# Redesigning a minibinder against an IstB-like ATP-binding protein

The target was the IstB-like ATP-binding domain-containing protein from Escherichia coli.

Target sequence: MMNHLYEQLTALKLTGFRDALKKQLAQPGTYQELGFEERLSLLTAEELTCRENRKAERLIKHARFRLNAELSKLDYRNNRGLDRALIRSLSQSRFT

Starting binder: SEQIKQIRELLALIREAIKSAKKLIDTITSLADSISSSSPSAKAIADALKNKAAVAEDKLDRLEEEADKIDAGLEAIEESS

Predicted complex (target, then binder):
């Protein structure tokens, strides 16, 4: 029965809800004093939090990638000294 | 440049997503308070929720620090142009 529900939650893309539900059911003594509405509110809050966290992480990754591309263009124009330092670094022995 | 403007637009979206996530963390904190008020014997659950909220807030603060670094990088590029 529960495996069918977990499959449905996965198909609906509610994986944060599914994982929170698994935790609640694995700890019934911990959650038995909560009402149904409180337990359900914890499940929905977990799903929404997961969604917002993934959204923020995706956007930061995208912005960082594009910023690094712009910084590389600037470094290329102004990196005559950096080219010399890089060449010197590559010609030196490295420990580790 | 047009590339810098696009990165600033992404930063605005990032800051909105962080703001929305902090609002959800406030909801989790309110749930913890409600649990403590209506079920005092569930204090362990309320404490775990508050700890989870604090961990999530710290992660969002670190993401905001990264956005601030990107902002500073854009400022430096514009000043050198």
């Amino acid at each position: 029965m529960m495996n069918h529900l977990y499959e449905q939650l996965t198909a609906l893309k509610l994986t944060g809800f599914r994982d929170a539900l698994k935790k609640q059911l694995a700890q019934p003594g911990t959650y038995q004093e909560l009402g149904f509405e409180e337990r359900l509110s914890l499940l929905t809050a977990e799903e929404l939090t997961c969604r917002e966290n993934r959204k923020a992480e995706r956007l930061i990754k995208h912005a960082r990638f594009r910023l690094n591309a712009e910084l590389s263009k600037l470094d290329y124009r102004n990196n005559r000294g950096l080219d010399r330092a890089l060449i010197r670094s590559l010609s030196q022995s490295r420990f580790t | 440049s047009e590339q810098i403007k696009q990165i600033r637009e992404l930063l605005a979206l990032i800051r909105e997503a962080i703001k929305s996530a902090k609002k959800l963390i406030d909801t989790i904190t309110s749930l913890a308070d409600s649990i403590s008020s209506s079920s005092p014997s569930a204090k362990a659950i309320a404490d775990a929720l508050k700890n989870k909220a604090a961990v999530a807030e710290d992660k969002l603060d670190r993401l905001e620090e990264e956005a601030d670094k990107i902002d500073a990088g854009l400022e430096a590029i514009e000043e050198s142009s």

All structures and binding outcomes here were computed, and none was measured.

## Step 1: asparagine in place of Ala21

Ala21, on the binder's first helix, only grazed target Glu52. Asparagine there left predicted binding about level. It leaned on Glu52 and hydrogen-bonded to target Asn53, but that bond may only have repaid the cost of taking an amide out of water. The starting design remained the incumbent.

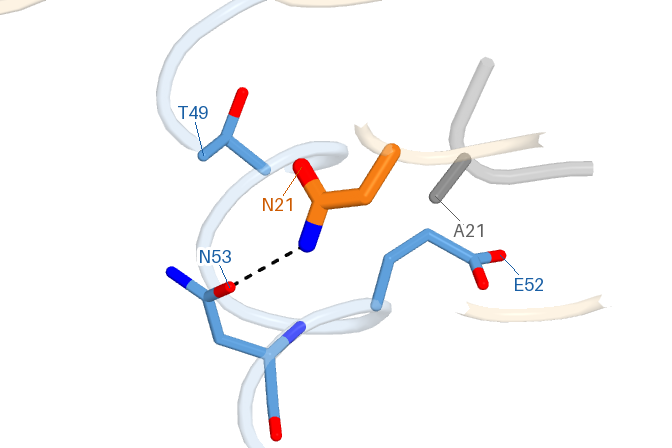
Asparagine in place of Ala21 near target Glu52 and Asn53, with the old side chain gray, the new one orange and target residues blue. Dashes in these pictures mark polar contacts in a single prediction; the text follows the consensus of the predictions, so the two can differ.

## Step 2: lysine in place of Ile14, isoleucine in place of Leu63

The binder's Ile14 rested against target Leu59 and Ile60, and Leu63, on the second helix, also met Ile60. The variant came out far behind in the prediction and was dropped. It could not be placed reliably on the target. A charge forced against hydrophobic residues was a plausible cause, though neither replacement was tested alone.

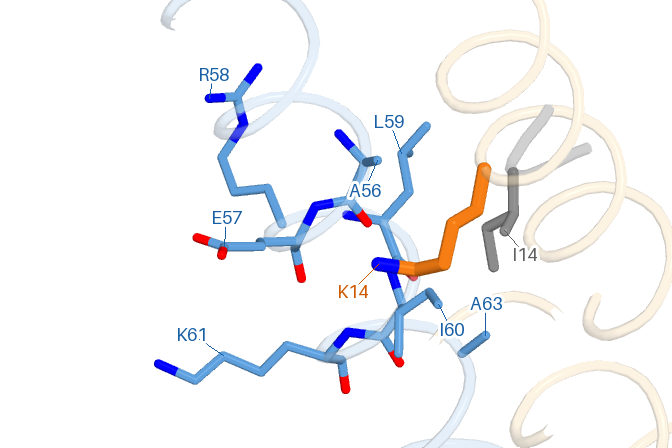
Lysine in place of Ile14, laid onto the incumbent's pose near target Leu59 and Ile60.

## Step 3: histidine in place of Ser39, threonine in place of Leu63

Ser39, in the binder's loop, brushed target Glu33, while Leu63 lay against target Ile60. The pair scored about even with the incumbent and was not kept. His39 touched target Leu34 and hydrogen-bonded to Glu38 and the Glu33 backbone, whereas Thr63 made no lasting contact. A gain may have offset a loss, or both may have mattered little.

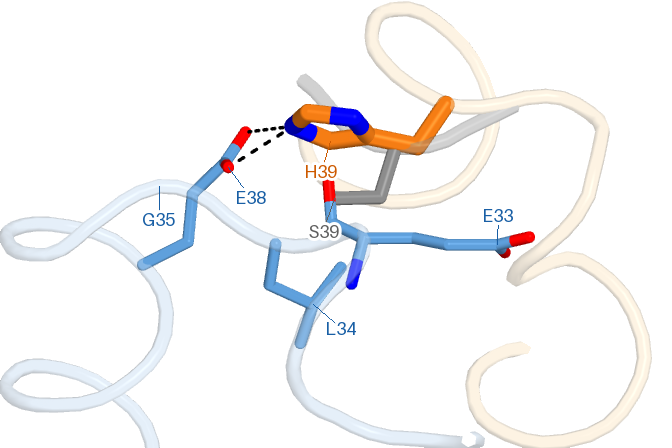
Histidine in place of Ser39 near target Glu33, Leu34 and Glu38, with the old binder laid onto the new pose.

## Step 4: tyrosine in place of Gln3

Near the binder's N-terminus, Gln3 hydrogen-bonded to target Arg66 and touched Glu70. Tyrosine made no clear difference to predicted binding, so glutamine stayed. The ring spread across target Arg66, Ala69, Glu70 and Lys73, apparently trading the hydrogen bond for packing of similar worth.

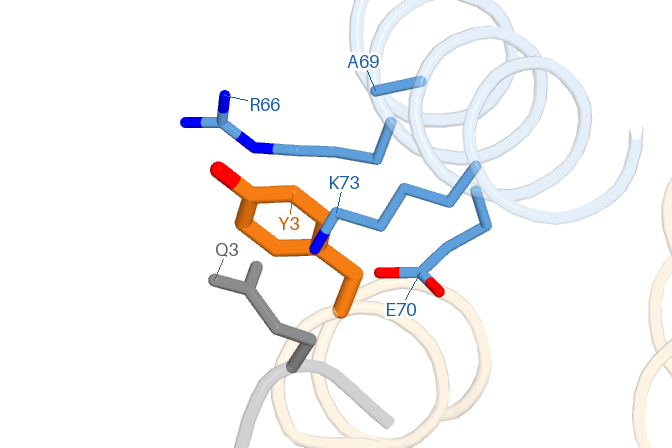
Tyrosine in place of Gln3 beside target Arg66, Ala69, Glu70 and Lys73.

## Step 5: tyrosine in place of Gln3, phenylalanine in place of Ile14

The same tyrosine was paired with a replacement of binder Ile14, the neighbor of target Leu59 and Ile60. This combination was predicted to impair binding and was set aside. Its pose was uncertain. Since tyrosine alone had been neutral, suspicion fell on phenylalanine, whose rigid ring may have fitted poorly despite being hydrophobic.

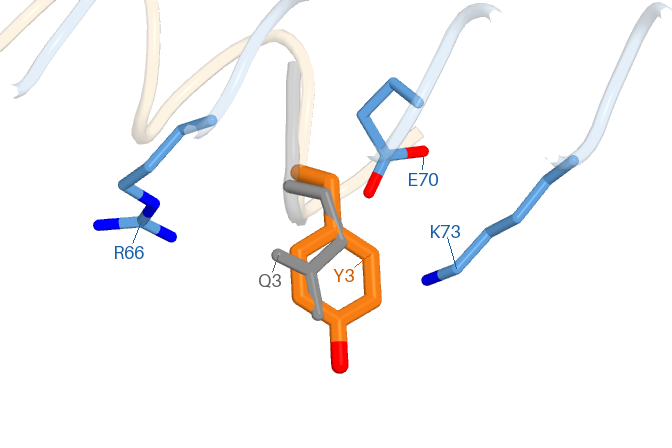
Tyrosine in place of Gln3, laid onto the incumbent's pose near target Arg66, Glu70 and Lys73.

## Step 6: methionine in place of Leu10, glutamate in place of Ile14

One helical turn apart, binder Leu10 and Ile14 covered target Ala63, Leu59 and Ile60. The variant scored below the incumbent and was discarded. No dependable binding arrangement emerged. Burying a carboxylate on this nonpolar patch would probably be costly, although methionine may have shared the blame.

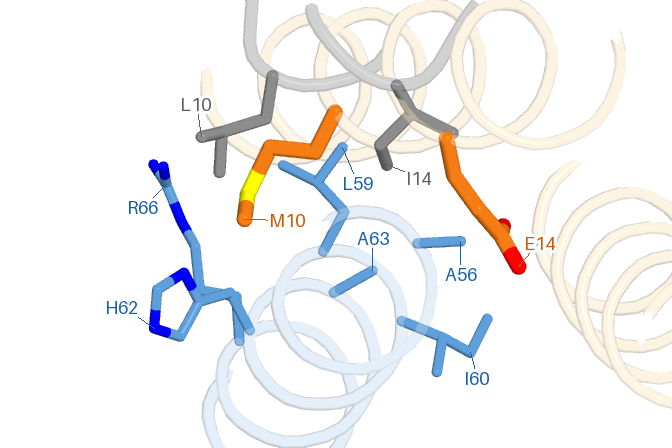
Methionine in place of Leu10 and glutamate in place of Ile14 near target Leu59, Ile60 and Ala63.

## Step 7: valine in place of Ile45 and of Ile77

At opposite ends of the binder's second helix, Ile45 touched target Thr30, Tyr31 and Leu34, and Ile77 touched target Leu71. The double replacement came out ahead in the prediction and became the incumbent. Val45 kept Thr30 and Leu34 but lost Tyr31, while Val77 held Leu71 and added Glu70. Shorter side chains may have let the helix settle better, but the contacts did not clearly explain the gain.

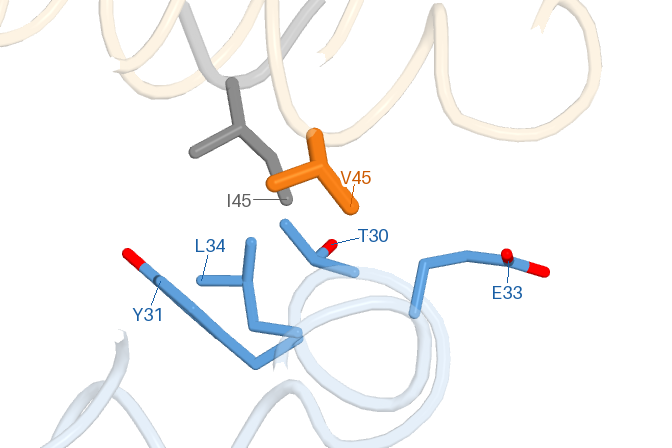
Valine in place of Ile45 near target Thr30, Tyr31 and Leu34.

## Step 8: proline in place of Leu10

Binder Leu10 now lay against target His62 and Ala63. Proline was predicted to destabilize the complex severely and was rejected. The model no longer settled on a trustworthy pose. Proline lacks the backbone NH that a helix needs, so it probably distorted the first helix as well as removing leucine's packing.

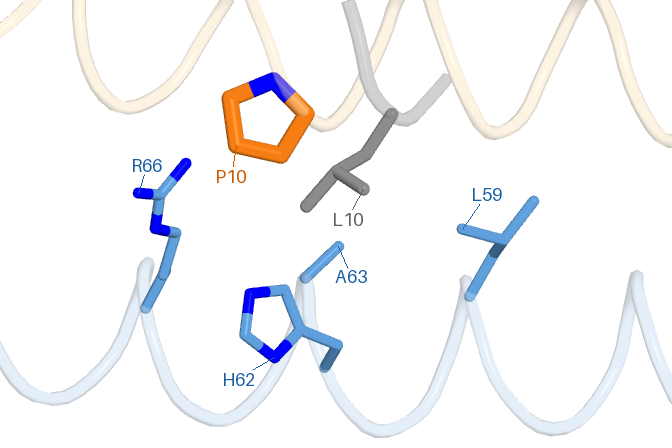
Proline in place of Leu10 near target His62 and Ala63.

## Step 9: arginine in place of Ala56

The binder's Ala56, midway along the second helix, had no consistent contact with the target. With arginine, the design was expected to be a stronger binder, and it took over as incumbent. Arg56 formed a salt bridge with target Glu46, and binder Val45 regained target Tyr31. The long, positive side chain likely helped by reaching a carboxylate that alanine could not.

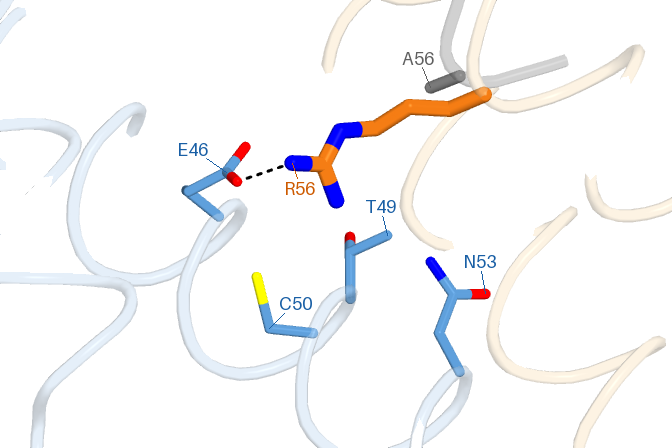
Arginine in place of Ala56 near target Glu46 and Thr49.

## Step 10: threonine in place of Leu10, glutamine in place of Ala21

Binder Leu10 met target His62 and Ala63, while Ala21 skimmed target Glu52 and Asn53. The variant scored far below the incumbent and went no further. Thr10 touched target Leu59 and Ala63, and Gln21 pressed on Glu52 and Asn53, but binder Ala17 lost target Lys55 and Ala56. Threonine is smaller, more polar and less suited to helices than leucine, which may have mattered, though glutamine's share was unknown.

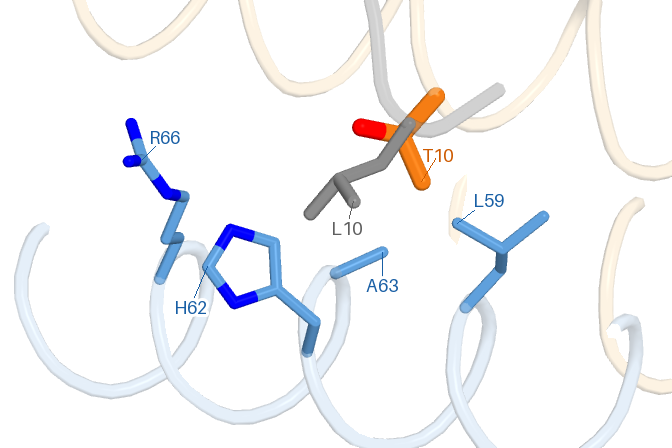
Threonine in place of Leu10 near target Leu59, His62 and Ala63.

## Step 11: serine in place of Ala21

This time binder Ala21, with its light touch on target Glu52 and Asn53, was replaced alone. The prediction put serine behind, so alanine stayed. Ser21 was just as marginal at the interface, and binder Ala17 lost target Lys55. Perhaps serine gave up alanine's helix preference without the compensating hydrogen bond that asparagine had found.

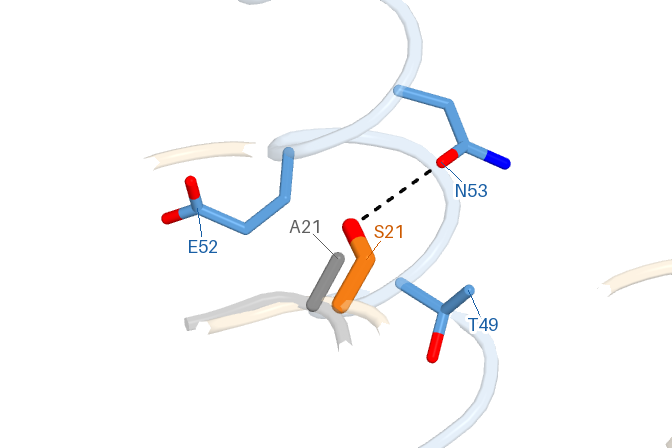
Serine in place of Ala21 near target Glu52 and Asn53.

## Step 12: phenylalanine in place of Leu13, glutamate in place of Lys59

Binder Leu13 just reached target Leu59, and binder Lys59 formed a salt bridge with target Glu57. The pair was expected to bind much more weakly and was not adopted. Phe13 gained no real contact, Glu59 merely brushed target Asn53, and packing against target Lys55, Ala63 and Leu74 was lost elsewhere. Reversing the charge beside Glu57 was a likely, though unisolated, cause.

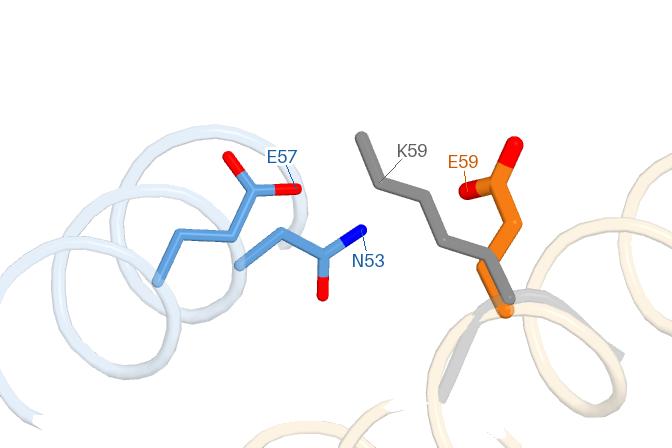
Glutamate in place of Lys59 near target Asn53 and Glu57.

## Step 13: tyrosine in place of Lys59, alanine in place of Glu66

Binder Lys59 paired with target Glu57, while binder Glu66 paired with target Arg64 and touched Ile60. Together the replacements were predicted to impair binding greatly, and the incumbent stood. Tyr59 hydrogen-bonded to Glu57, Ala66 fell out of contact, and the binder shifted on the target. The lost salt bridges may have been holding the helices in register.

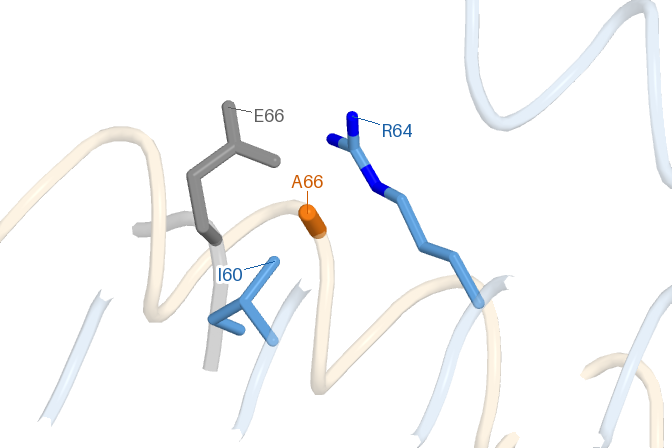
Alanine in place of Glu66 near target Ile60 and Arg64.

## Step 14: methionine in place of Ile14, histidine in place of Leu24

On the binder's first helix, Ile14 contacted target Leu59 and Ile60, and Leu24 contacted target Leu48. The variant was predicted to stabilize the complex and became the incumbent. Met14 kept its partners and added target Ala56, while His24 added target Thr49. Nearby, binder Ile7 and Leu11 gained target Ala63, although Ile7 lost Leu67 and binder Leu63 lost Ile60. Flexible, uncharged methionine may have fitted where lysine, glutamate and phenylalanine had not, but histidine could also have supplied the gain.

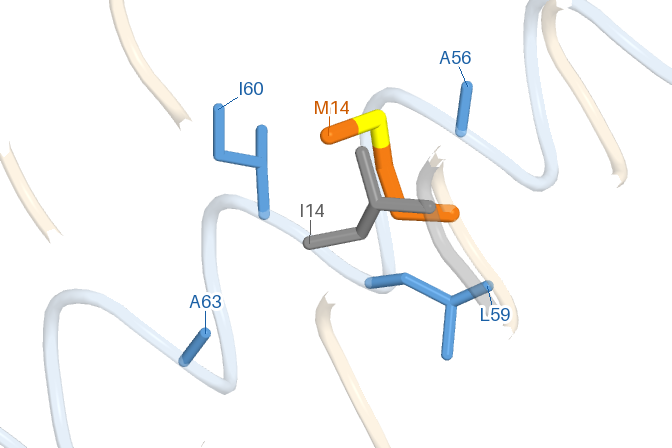
Methionine in place of Ile14 beside target Ala56, Leu59, Ile60 and Ala63.

## Step 15: glycine in place of Ser41

Binder Ser41, at the start of the second helix, by now only skirted target Gly29, Thr30 and Glu33. Predicted binding was essentially unchanged, and serine was retained. Glycine kept a faint contact with Thr30, suggesting that the side chain had contributed little.

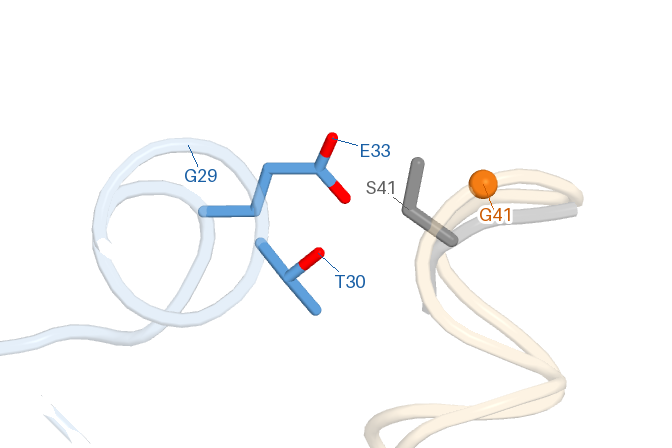
Glycine in place of Ser41 near target Gly29, Thr30 and Glu33.

## Step 16: arginine in place of Gln6

Binder Gln6 hydrogen-bonded to target Arg66. The variant tied with the incumbent in the prediction and was not carried forward. Arg6 lay against Arg66, bringing like charges together. Arginines can stack, and water may have screened their repulsion.

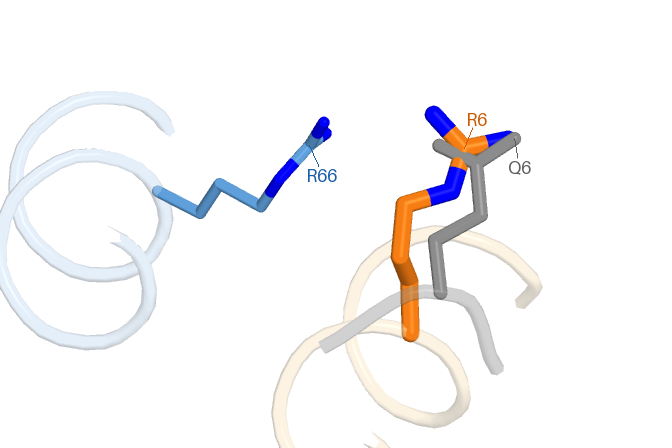
Arginine in place of Gln6 beside target Arg66.

## The final design

The best design came from step 14 and scored far above the start, with a confidently predicted interface. It carried Met14, His24, Val45, Arg56 and Val77.

Final binder: SEQIKQIRELLALMREAIKSAKKHIDTITSLADSISSSSPSAKAVADALKNKAAVREDKLDRLEEEADKIDAGLEAVEESS

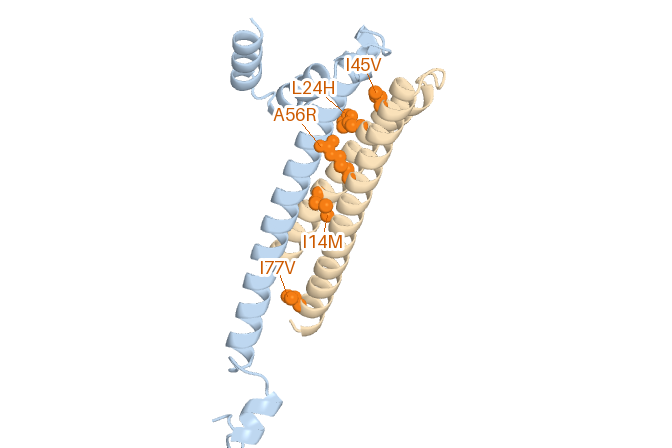
The final complex, with the target pale blue, the binder pale orange and the side chains that differ from the start as orange spheres.

## What this target wants from a binder

The predictions favored aliphatic side chains over the target's Leu59, Ile60 and Ala63: leucine at binder position 10 and methionine at 14, the latter tested alongside His24. Valines at binder positions 45 and 77, also tested together, suited the ends of the second helix. Binder Ile28, Leu31 and Leu49 covered target Leu42, but were never varied.

They also favored complementary charges along the second helix, with Arg56 facing target Glu46, Lys59 facing Glu57 and Glu66 facing Arg64. Only the arginine was tested alone. Binder positions 3, 6 and 41 looked tolerant, and extra contacts at 3, 21 or 39 brought no clear predicted gain.

The predictions disfavored proline at binder position 10 and serine at 21. With less certainty, because those replacements came in pairs, they argued against threonine at 10, a charge or a phenyl ring at 14, and giving up the salt bridges at 59 and 66.